User: Target, a stationary phase growth adaptation protein from Gammaproteobacteria: MIYWNDFVCDGITYPLKHLHPEIWEFTQAAKGDKPEKVYKIRIIYSLHCFTVKGGTKLPYSDNRETRSFCFTRYEDSKMLPEIIKTLEAGYVYHTGRQNFLRIDQGTAKEYEVFFTVTRTQGVDLQIYIQSAYLRTRGHTPKAGKIRFAIIAYNTLIGKKISPPRR

Starting nanobody: QVQLVESGGGLVQAGGSLRLSCAASGLTVSTAILGWFRQAPGKEREFVAAIGRGGSTYYADSVKGRFTISRDNSKNTQYLQMNSLKPEDTAVYYCAAIAYIGPSSATLRFYWGQGTQVTVSS

In silico complex, binder last:
């Protein structure tokens, strides 16, 4: 579990507690003859959710690497915990290796959230948010859609997720 | 066509209260993440509060204990109750909603209101 220290720059504190580990009770609603199923999911966030590669102006480190604190990513990350919880009723894009969500901001810009889902000790599943950033250049990966509930169930039972049709 | 329309802003003395409303059309607030952001002159837009689909609430540290976000699904409206207002709360307040663009989509969209001015005098 990773708890991020607040970032301090020029005497100003930028809190990071919104990116600390959280237990989310994901409820898969009853459907047809299938009963309701509740998962305890730990959500954890990578250093990449609020930093960028390179640079030494605003260093921020975990136990593996040093990156540069990014005010834009930091501010965009404030809604990230609630964005993840929309998975309860939603689909994700799945490339066969990664999951991601898109948030269209009503401009040419797109906020993209990349994550993995694994089994873990102490709870049913862990969601690791690998990155979350505003895409201004390049191309979004091509991927099909799959319901998050299918990802959660198959991961819990150790079944591999086949890439969905595009 | 999604629209978010704020109301309830204005001028208030420090220590006072205001309630902001944000009426939605073209989306259903009960299925969305709802929130408020603010932007003071010369500053970046900052997060104020959010309420998730399940009713969980989240607040910026600077407003916690003073502001309350809520929603009324029957009126398709969200609210920000602002108490114990300080001059530092002076800003344009924007309501926001995040919702899937369709029932079988993995794409969410961020919708914004036009903003309402809140001015807190000392």
């Amino acid at each position: 579990m990773i708890y991020w220290n607040d970032f301090v720059c020029d005497g100003i504190t930028y809190p990071l507690k919104h990116l600390h580990p959280e237990i989310w009770e994901f409820t898969q609603a009853a459907k047809g003859d299938k009963p309701e199923k509740v998962y305890k999911i730990r959500i954890i966030y990578s250093l990449h959710c609020f930093t960028v590669k390179g640079g030494t102006k605003l260093p921020y480190s975990d136990n593996r690497e040093t990156r540069s604190f990014c005010f834009t990513r930091y501010e965009d990350s404030k809604m990230l915990p609630e964005i993840i919880k929309t998975l309860e009723a939603g689909y994700v894009y799945h490339t066969g290796r990664q999951n991601f969500l898109r948030i269209d901001q009503g401009t040419a810009k797109e906020y993209e959230v990349f994550f993995t889902v694994t089994r873990t000790q102490g709870v049913d599943l862990q969601i690791y948010i690998q990155s979350a950033y505003l895409r201004t250049r390049g191309h979004t990966p091509k991927a099909g859609k799959i319901r998050f509930a299918i990802i959660a169930y198959n991961t819990l039972i150790g079944k591999k997720i086949s890439p969905p049709r595009r | 066509q999604v629209q978010l329309v704020e109301s309830g802003g204005g001028l208030v003395q420090a220590g006072g209260s205001l309630r902001l409303s944000c009426a939605a059309s073209g989306l259903t607030v009960s299925t969305a993440i709802l929130g408020w952001f603010r932007q003071a002159p010369g500053k970046e837009r900052e997060f104020v509060a959010a309420i998730g689909r399940g009713g969980s609430t989240y607040y910026a540290d600077s407003v916690k204990g003073r502001f309350t976000i809520s929603r009324d699904n029957s009126k398709n409206t969200q609210y920000l109750q602002m108490n114990s207002l300080k001059p530092e709360d002076t800003a344009v307040y924007y309501c926001a909603a995040i919702a899937y663009i369709g029932p079988s989509s993995a794409t969410l969209r961020f919708y914004w209101g036009q903003g309402t001015q809140v001015t807190v005098s000392s």

Where do they meet?

Advisor: The structures and binding outcomes discussed here are all computed, not measured. Numbering runs sequentially along each chain, without an antibody scheme. The binder's I33, F37, F47, A50 and I98 gather around a target helix bearing M79, E82, I83 and T86. Its CDR3 loop reaches target Y91 and Y93, then runs alongside the target strand at R102 to D104.

User: In the binder's CDR3, S104 touches target Y91 and makes a backbone hydrogen bond to K145, while R109 forms a salt bridge with target D104. S104N with R109D: keep or toss, binding-wise?

Advisor: Toss; predicted binding worsens sharply. No reliable bound structure emerges. Placing aspartate beside target D104 probably turns attraction into repulsion, though S104N may contribute.

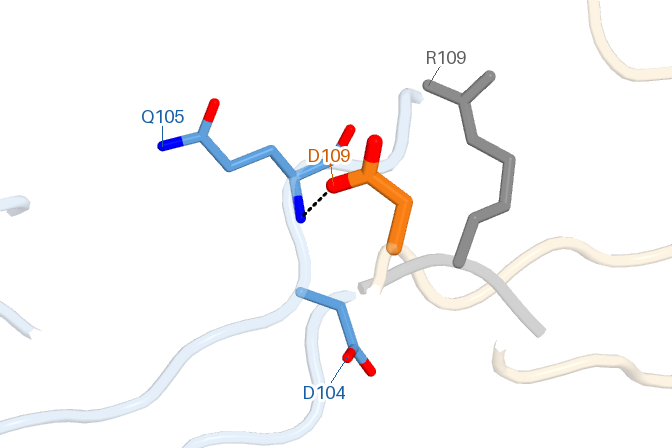
R109D near target D104 and Q105, with the old side chain gray, the new one orange and target residues blue. In every panel, a dashed line is a polar contact in that particular model; a bond that most other predictions lack is treated as absent in the text.

User: The binder's L108, in CDR3, rests against target T86 and I103 and pairs its backbone with R102 and D104. Rate L108W as a modification to binding.

Advisor: Harmful, most likely, by the predictions. Tryptophan retains those contacts and adds a hydrogen bond to target T86, while binder I98 reaches target I103. But binder Y100 loses its hold on target T86 and G90, suggesting that the bulky ring crowds out a useful neighbour.

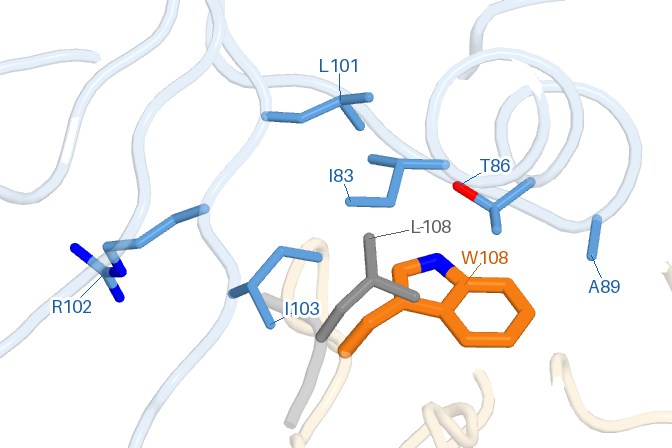
L108W among target I83, T86, L101 and I103.

User: The binder's S105, also in CDR3, only grazes target Y91 and K145. Would S105N with L108E hurt the binder's grip?

Advisor: Yes, it is predicted to weaken binding greatly, and the mutant has no dependable placement on the target. Burying glutamate's charge beside target I103 is the likely cost, although the mutations are not separated.

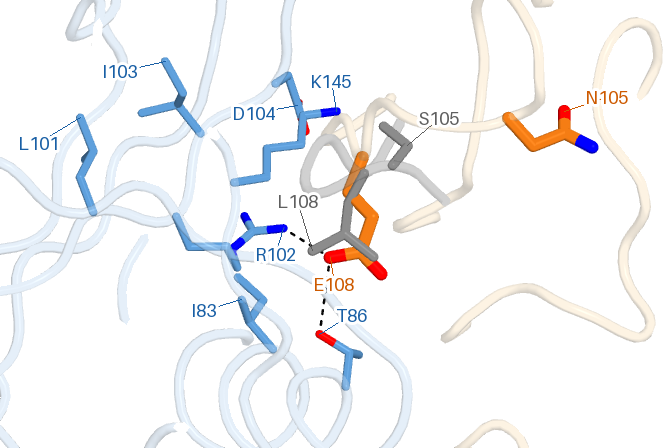
L108E and S105N, with target T86, I103 and K145.

User: The binder's I33, in CDR1, contacts target M79, E82, I83 and T86. Its T107, in CDR3, hydrogen-bonds to target Y93 and leans on R102. I33V with T107Q: keep or toss?

Advisor: Keep; predicted binding improves, and this mutant becomes the parent sequence. V33 touches only target E82. Q107 stays against target R102 and hydrogen-bonds to its backbone and to E110. Glutamine's longer polar reach may explain the gain, but valine's share is unknown.

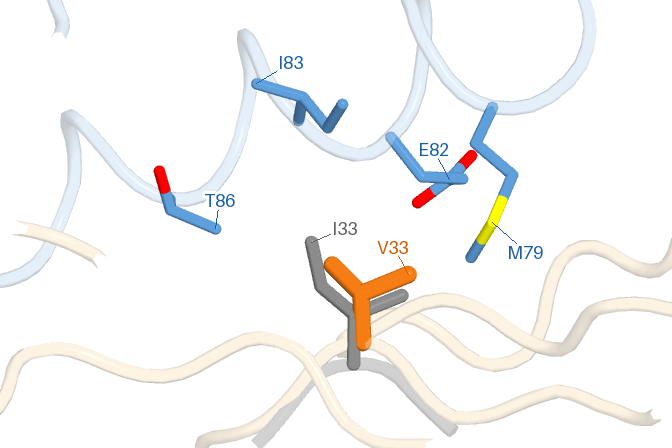
I33V facing target M79, E82, I83 and T86.

User: The binder's R109 still lies against target D104 in a salt bridge. Rate R109H.

Advisor: Harmful, most likely, for predicted binding. Histidine touches target D104 but loses the salt bridge. It is shorter and mostly uncharged, so the result suggests that charge pairing matters here.

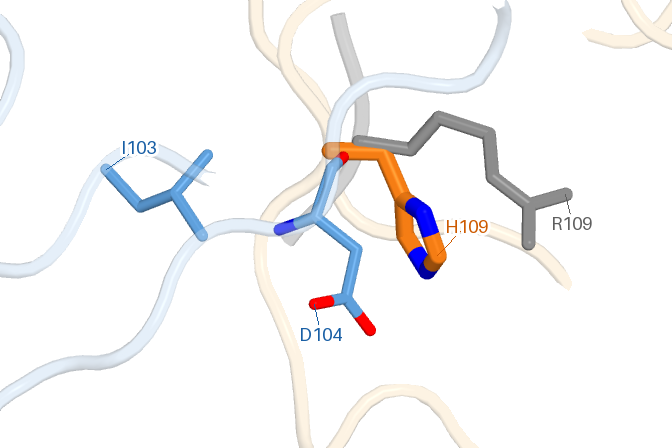
R109H beside target I103 and D104.

User: The binder's F110, in CDR3, contacts target M79, I103 and Q105, with a backbone hydrogen bond to D104. Would F110H hurt its grip?

Advisor: Yes, predicted binding weakens drastically, leaving no trustworthy arrangement of the complex. Histidine keeps a ring but makes it polar, which probably suits the greasy surface of target M79 and I103 poorly.

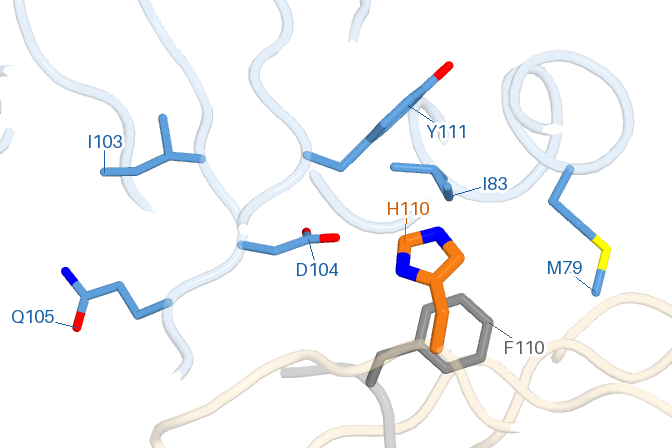
F110H near target M79, I103 and Q105.

User: The binder's L34, in CDR1, just brushes target M79, and its P103, in CDR3, brushes target Y91. L34V with P103L: keep or toss?

Advisor: Toss; modelled binding worsens. V34 has no consistent target contact, and L103 remains marginal at target Y91. The contacts do not explain the loss; altered core packing or loop shape might.

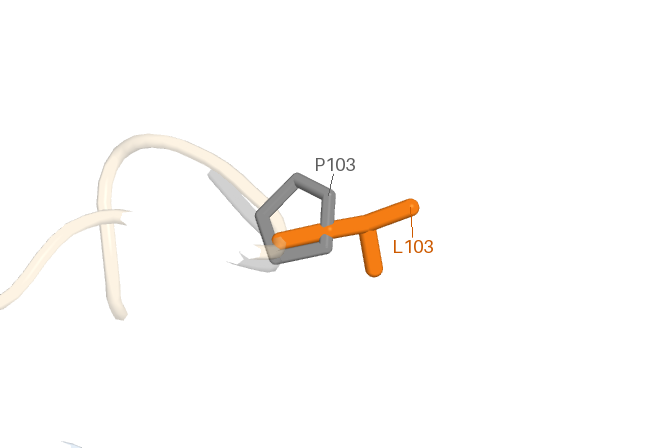
P103L, with no target residue close enough to be drawn.

User: Rate S105G with R109Y, replacing the binder serine that skims target Y91 and K145 and the arginine paired with target D104.

Advisor: Very harmful, the predictions suggest. G105 makes no lasting contact, and Y109 touches target D104 without a salt bridge. Binder S104 loses its bond to target K145, and binder A106 and D61 slip off target V92 and P15, respectively. A new salt bridge from binder R45 to target D76 does not compensate. Lost charge pairing and a floppier loop could both contribute.

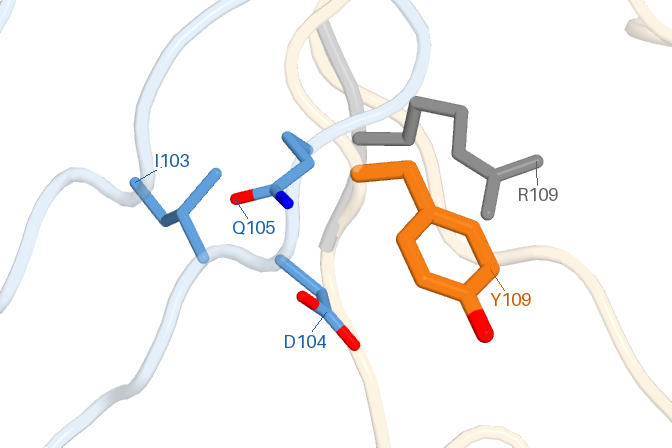
R109Y alongside target I103, D104 and Q105.

User: The binder's R53, in CDR2, forms a salt bridge with target E88, and Q107 hydrogen-bonds to target E110 and the R102 backbone. Would R53Y with Q107W hurt its grip?

Advisor: Yes, it is expected to weaken binding, so the parent sequence stays. Y53 lies against target K85 and T86, and W107 against R102, but the salt bridge and hydrogen bonds disappear. Binder D61 and A106 also lose contacts. Aromatic bulk seems a poor exchange for polar pairing, though either mutation could be responsible.

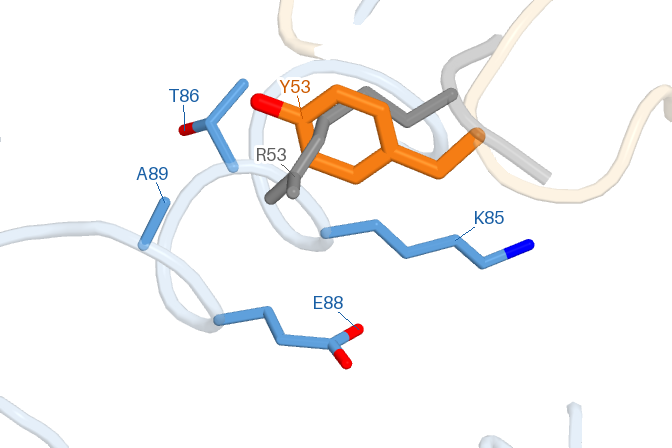
R53Y near target K85, T86, E88 and A89.

User: The binder's Y58, in CDR2, touches and hydrogen-bonds to target E82. Its A106, in CDR3, sits against target Y91, V92, Y93 and K145. Y58R with A106P: keep or toss?

Advisor: Keep; computed binding improves, making this the parent sequence. R58 forms salt bridges with target E22 and E82 and touches P81, though it nears the positive K85. P106 keeps alanine's partners. Binder S56 gains a hydrogen bond to target E82, binder D61 pairs with target K17, and binder F110 leaves target M79. Proline may steady the loop against the tyrosines, but neither mutation is isolated.

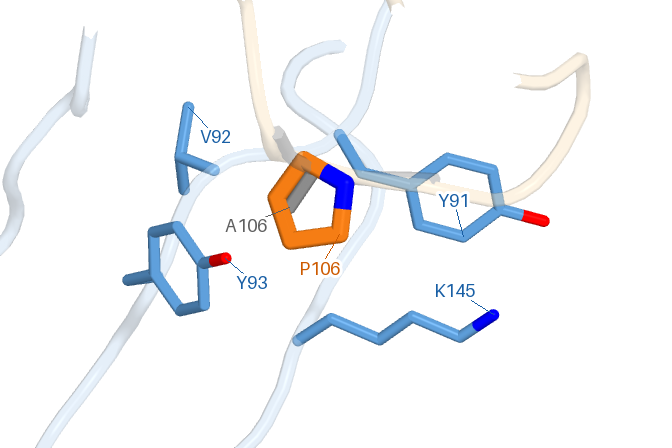
A106P against target Y91, V92, Y93 and K145.

User: The binder's S56, in CDR2, now bonds to target E82, and L108 contacts target L101 and I103 while keeping its backbone pairing. Rate S56V with L108H.

Advisor: Severely harmful, most likely: the prediction settles on no convincing complex. Valine cannot supply serine's hydroxyl bond, and histidine brings polarity into a hydrophobic spot. Either could account for the drop.

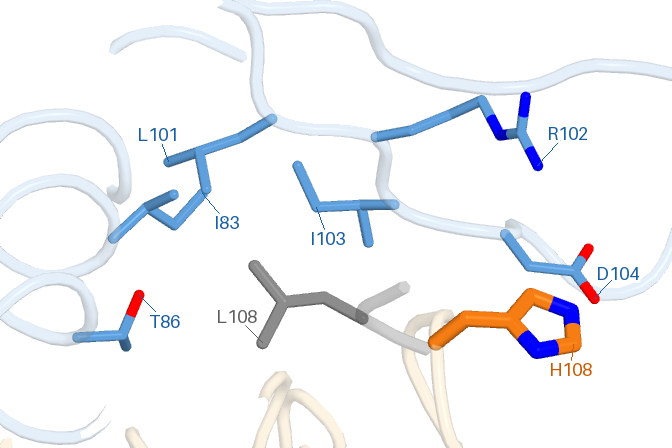
L108H laid onto the parent sequence's pose, near target T86, L101 and I103.

User: The binder's Y100, in CDR3, covers target T86 and G90 and hydrogen-bonds to the T86 backbone. Would Y100N with L108I, at the leucine against target L101 and I103, hurt its grip?

Advisor: Yes, modelled binding falls steeply. I108 preserves leucine's contacts, but N100 hardly reaches target T86 and G90. Binder F47, S56 and R58 lose polar links to target E75, E82 and E22, respectively, although binder F110 regains target M79. Losing the tyrosine looks the likelier cause, without clearing L108I.

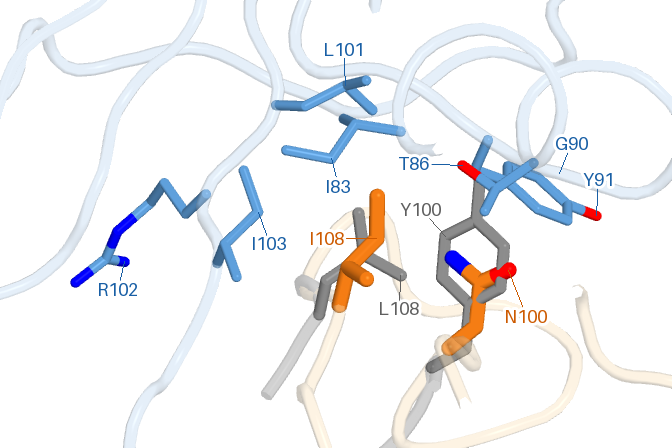
L108I and Y100N around target T86, G90, L101 and I103.

User: The binder's R58 bridges to target E22 and E82, and F110 rests on target I103 and Q105. R58S with F110L: keep or toss?

Advisor: Either. Predicted binding is about the same, and the parent sequence stays. S58 only skims target K78. L110 keeps target Q105 and the backbone bond to D104 but loses I103. Gains elsewhere, including binder R53 pairing with target E88, may offset losses such as binder D61 parting from target K17.

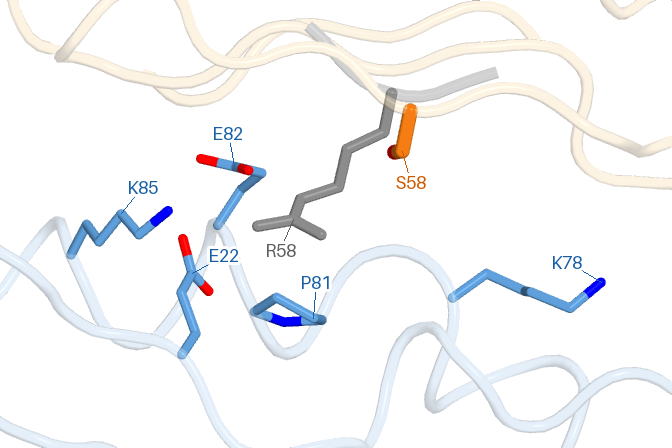
R58S near target E22, K78, E82 and K85.

User: Rate R58N alone, at that same arginine facing target E22, P81 and E82.

Advisor: Neutral, most likely, in predicted binding, so R58 remains. N58 has only faint contact with target H18 and K78. The salt bridges thus seem to add little overall, perhaps because nearby target K85 repels arginine. The earlier gain may owe more to A106P, or to removing Y58.

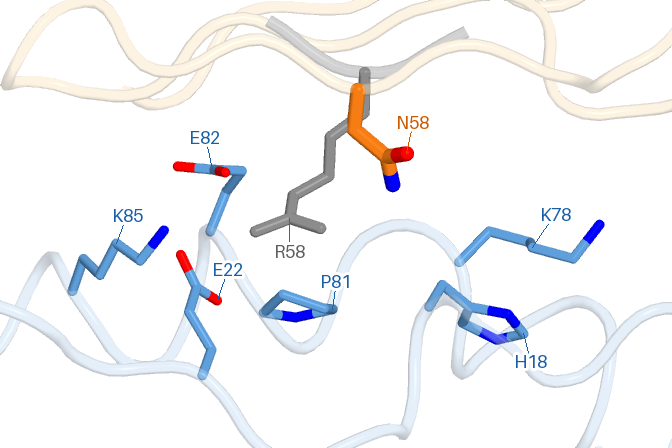
R58N near target H18, E22, K78 and E82.

User: The binder's F110 touches target I103 and Q105 and bonds to the D104 backbone. Would F110I hurt its grip?

Advisor: No, it is predicted to improve it, and this mutant becomes the parent sequence. I110 keeps the same partners, while binder A50 and S104 lose touch with target M79 and Y91, respectively. The contacts alone do not explain the gain. Isoleucine is hydrophobic, and its branching near the backbone favors a strand shape, which may support the pairing with target D104.

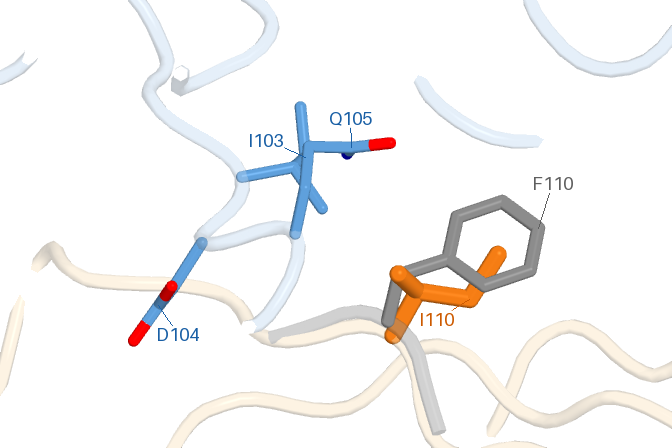
F110I beside target I103, D104 and Q105.

User: Which design is best overall?

Advisor: The one carrying I33V, Y58R, A106P, T107Q and F110I, with a confidently modelled interface and far better predicted binding than the start: QVQLVESGGGLVQAGGSLRLSCAASGLTVSTAVLGWFRQAPGKEREFVAAIGRGGSTRYADSVKGRFTISRDNSKNTQYLQMNSLKPEDTAVYYCAAIAYIGPSSPQLRIYWGQGTQVTVSS

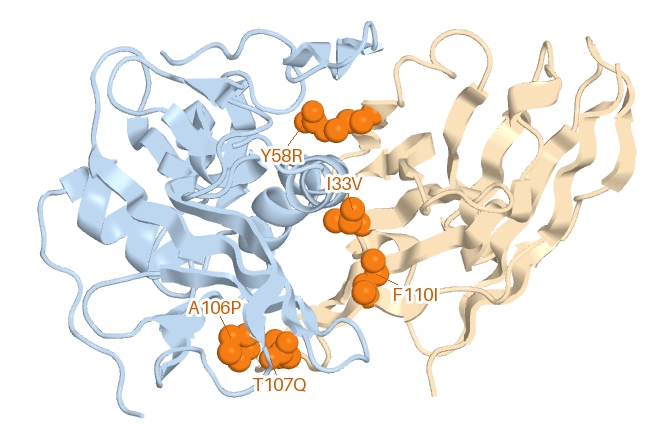
The whole final complex, with the target pale blue, the binder pale orange and side chains that differ from the start as orange spheres.

User: What does this target want from a binder?

Advisor: The predictions favor a CDR3 that pairs its backbone with target R102 and D104. On the binder, that stretch suits leucine at 108 and isoleucine at 110 against target I103, with arginine at 109 for target D104. They also favor Y100 over target T86 and G90 and, less certainly because each arrived with another mutation, proline at 106 against the target's tyrosines and glutamine at 107 for hydrogen bonding.

Binder F37, F47 and I98 supply hydrophobic cover for target M79 throughout, though no mutation tests them. Binder position 58 appears tolerant, accepting arginine or asparagine.

The predictions argue against tryptophan at binder position 108, histidine at 110 and losing the positive charge at 109. Paired mutations also caution against polar or charged side chains at 108 and a small one at 100.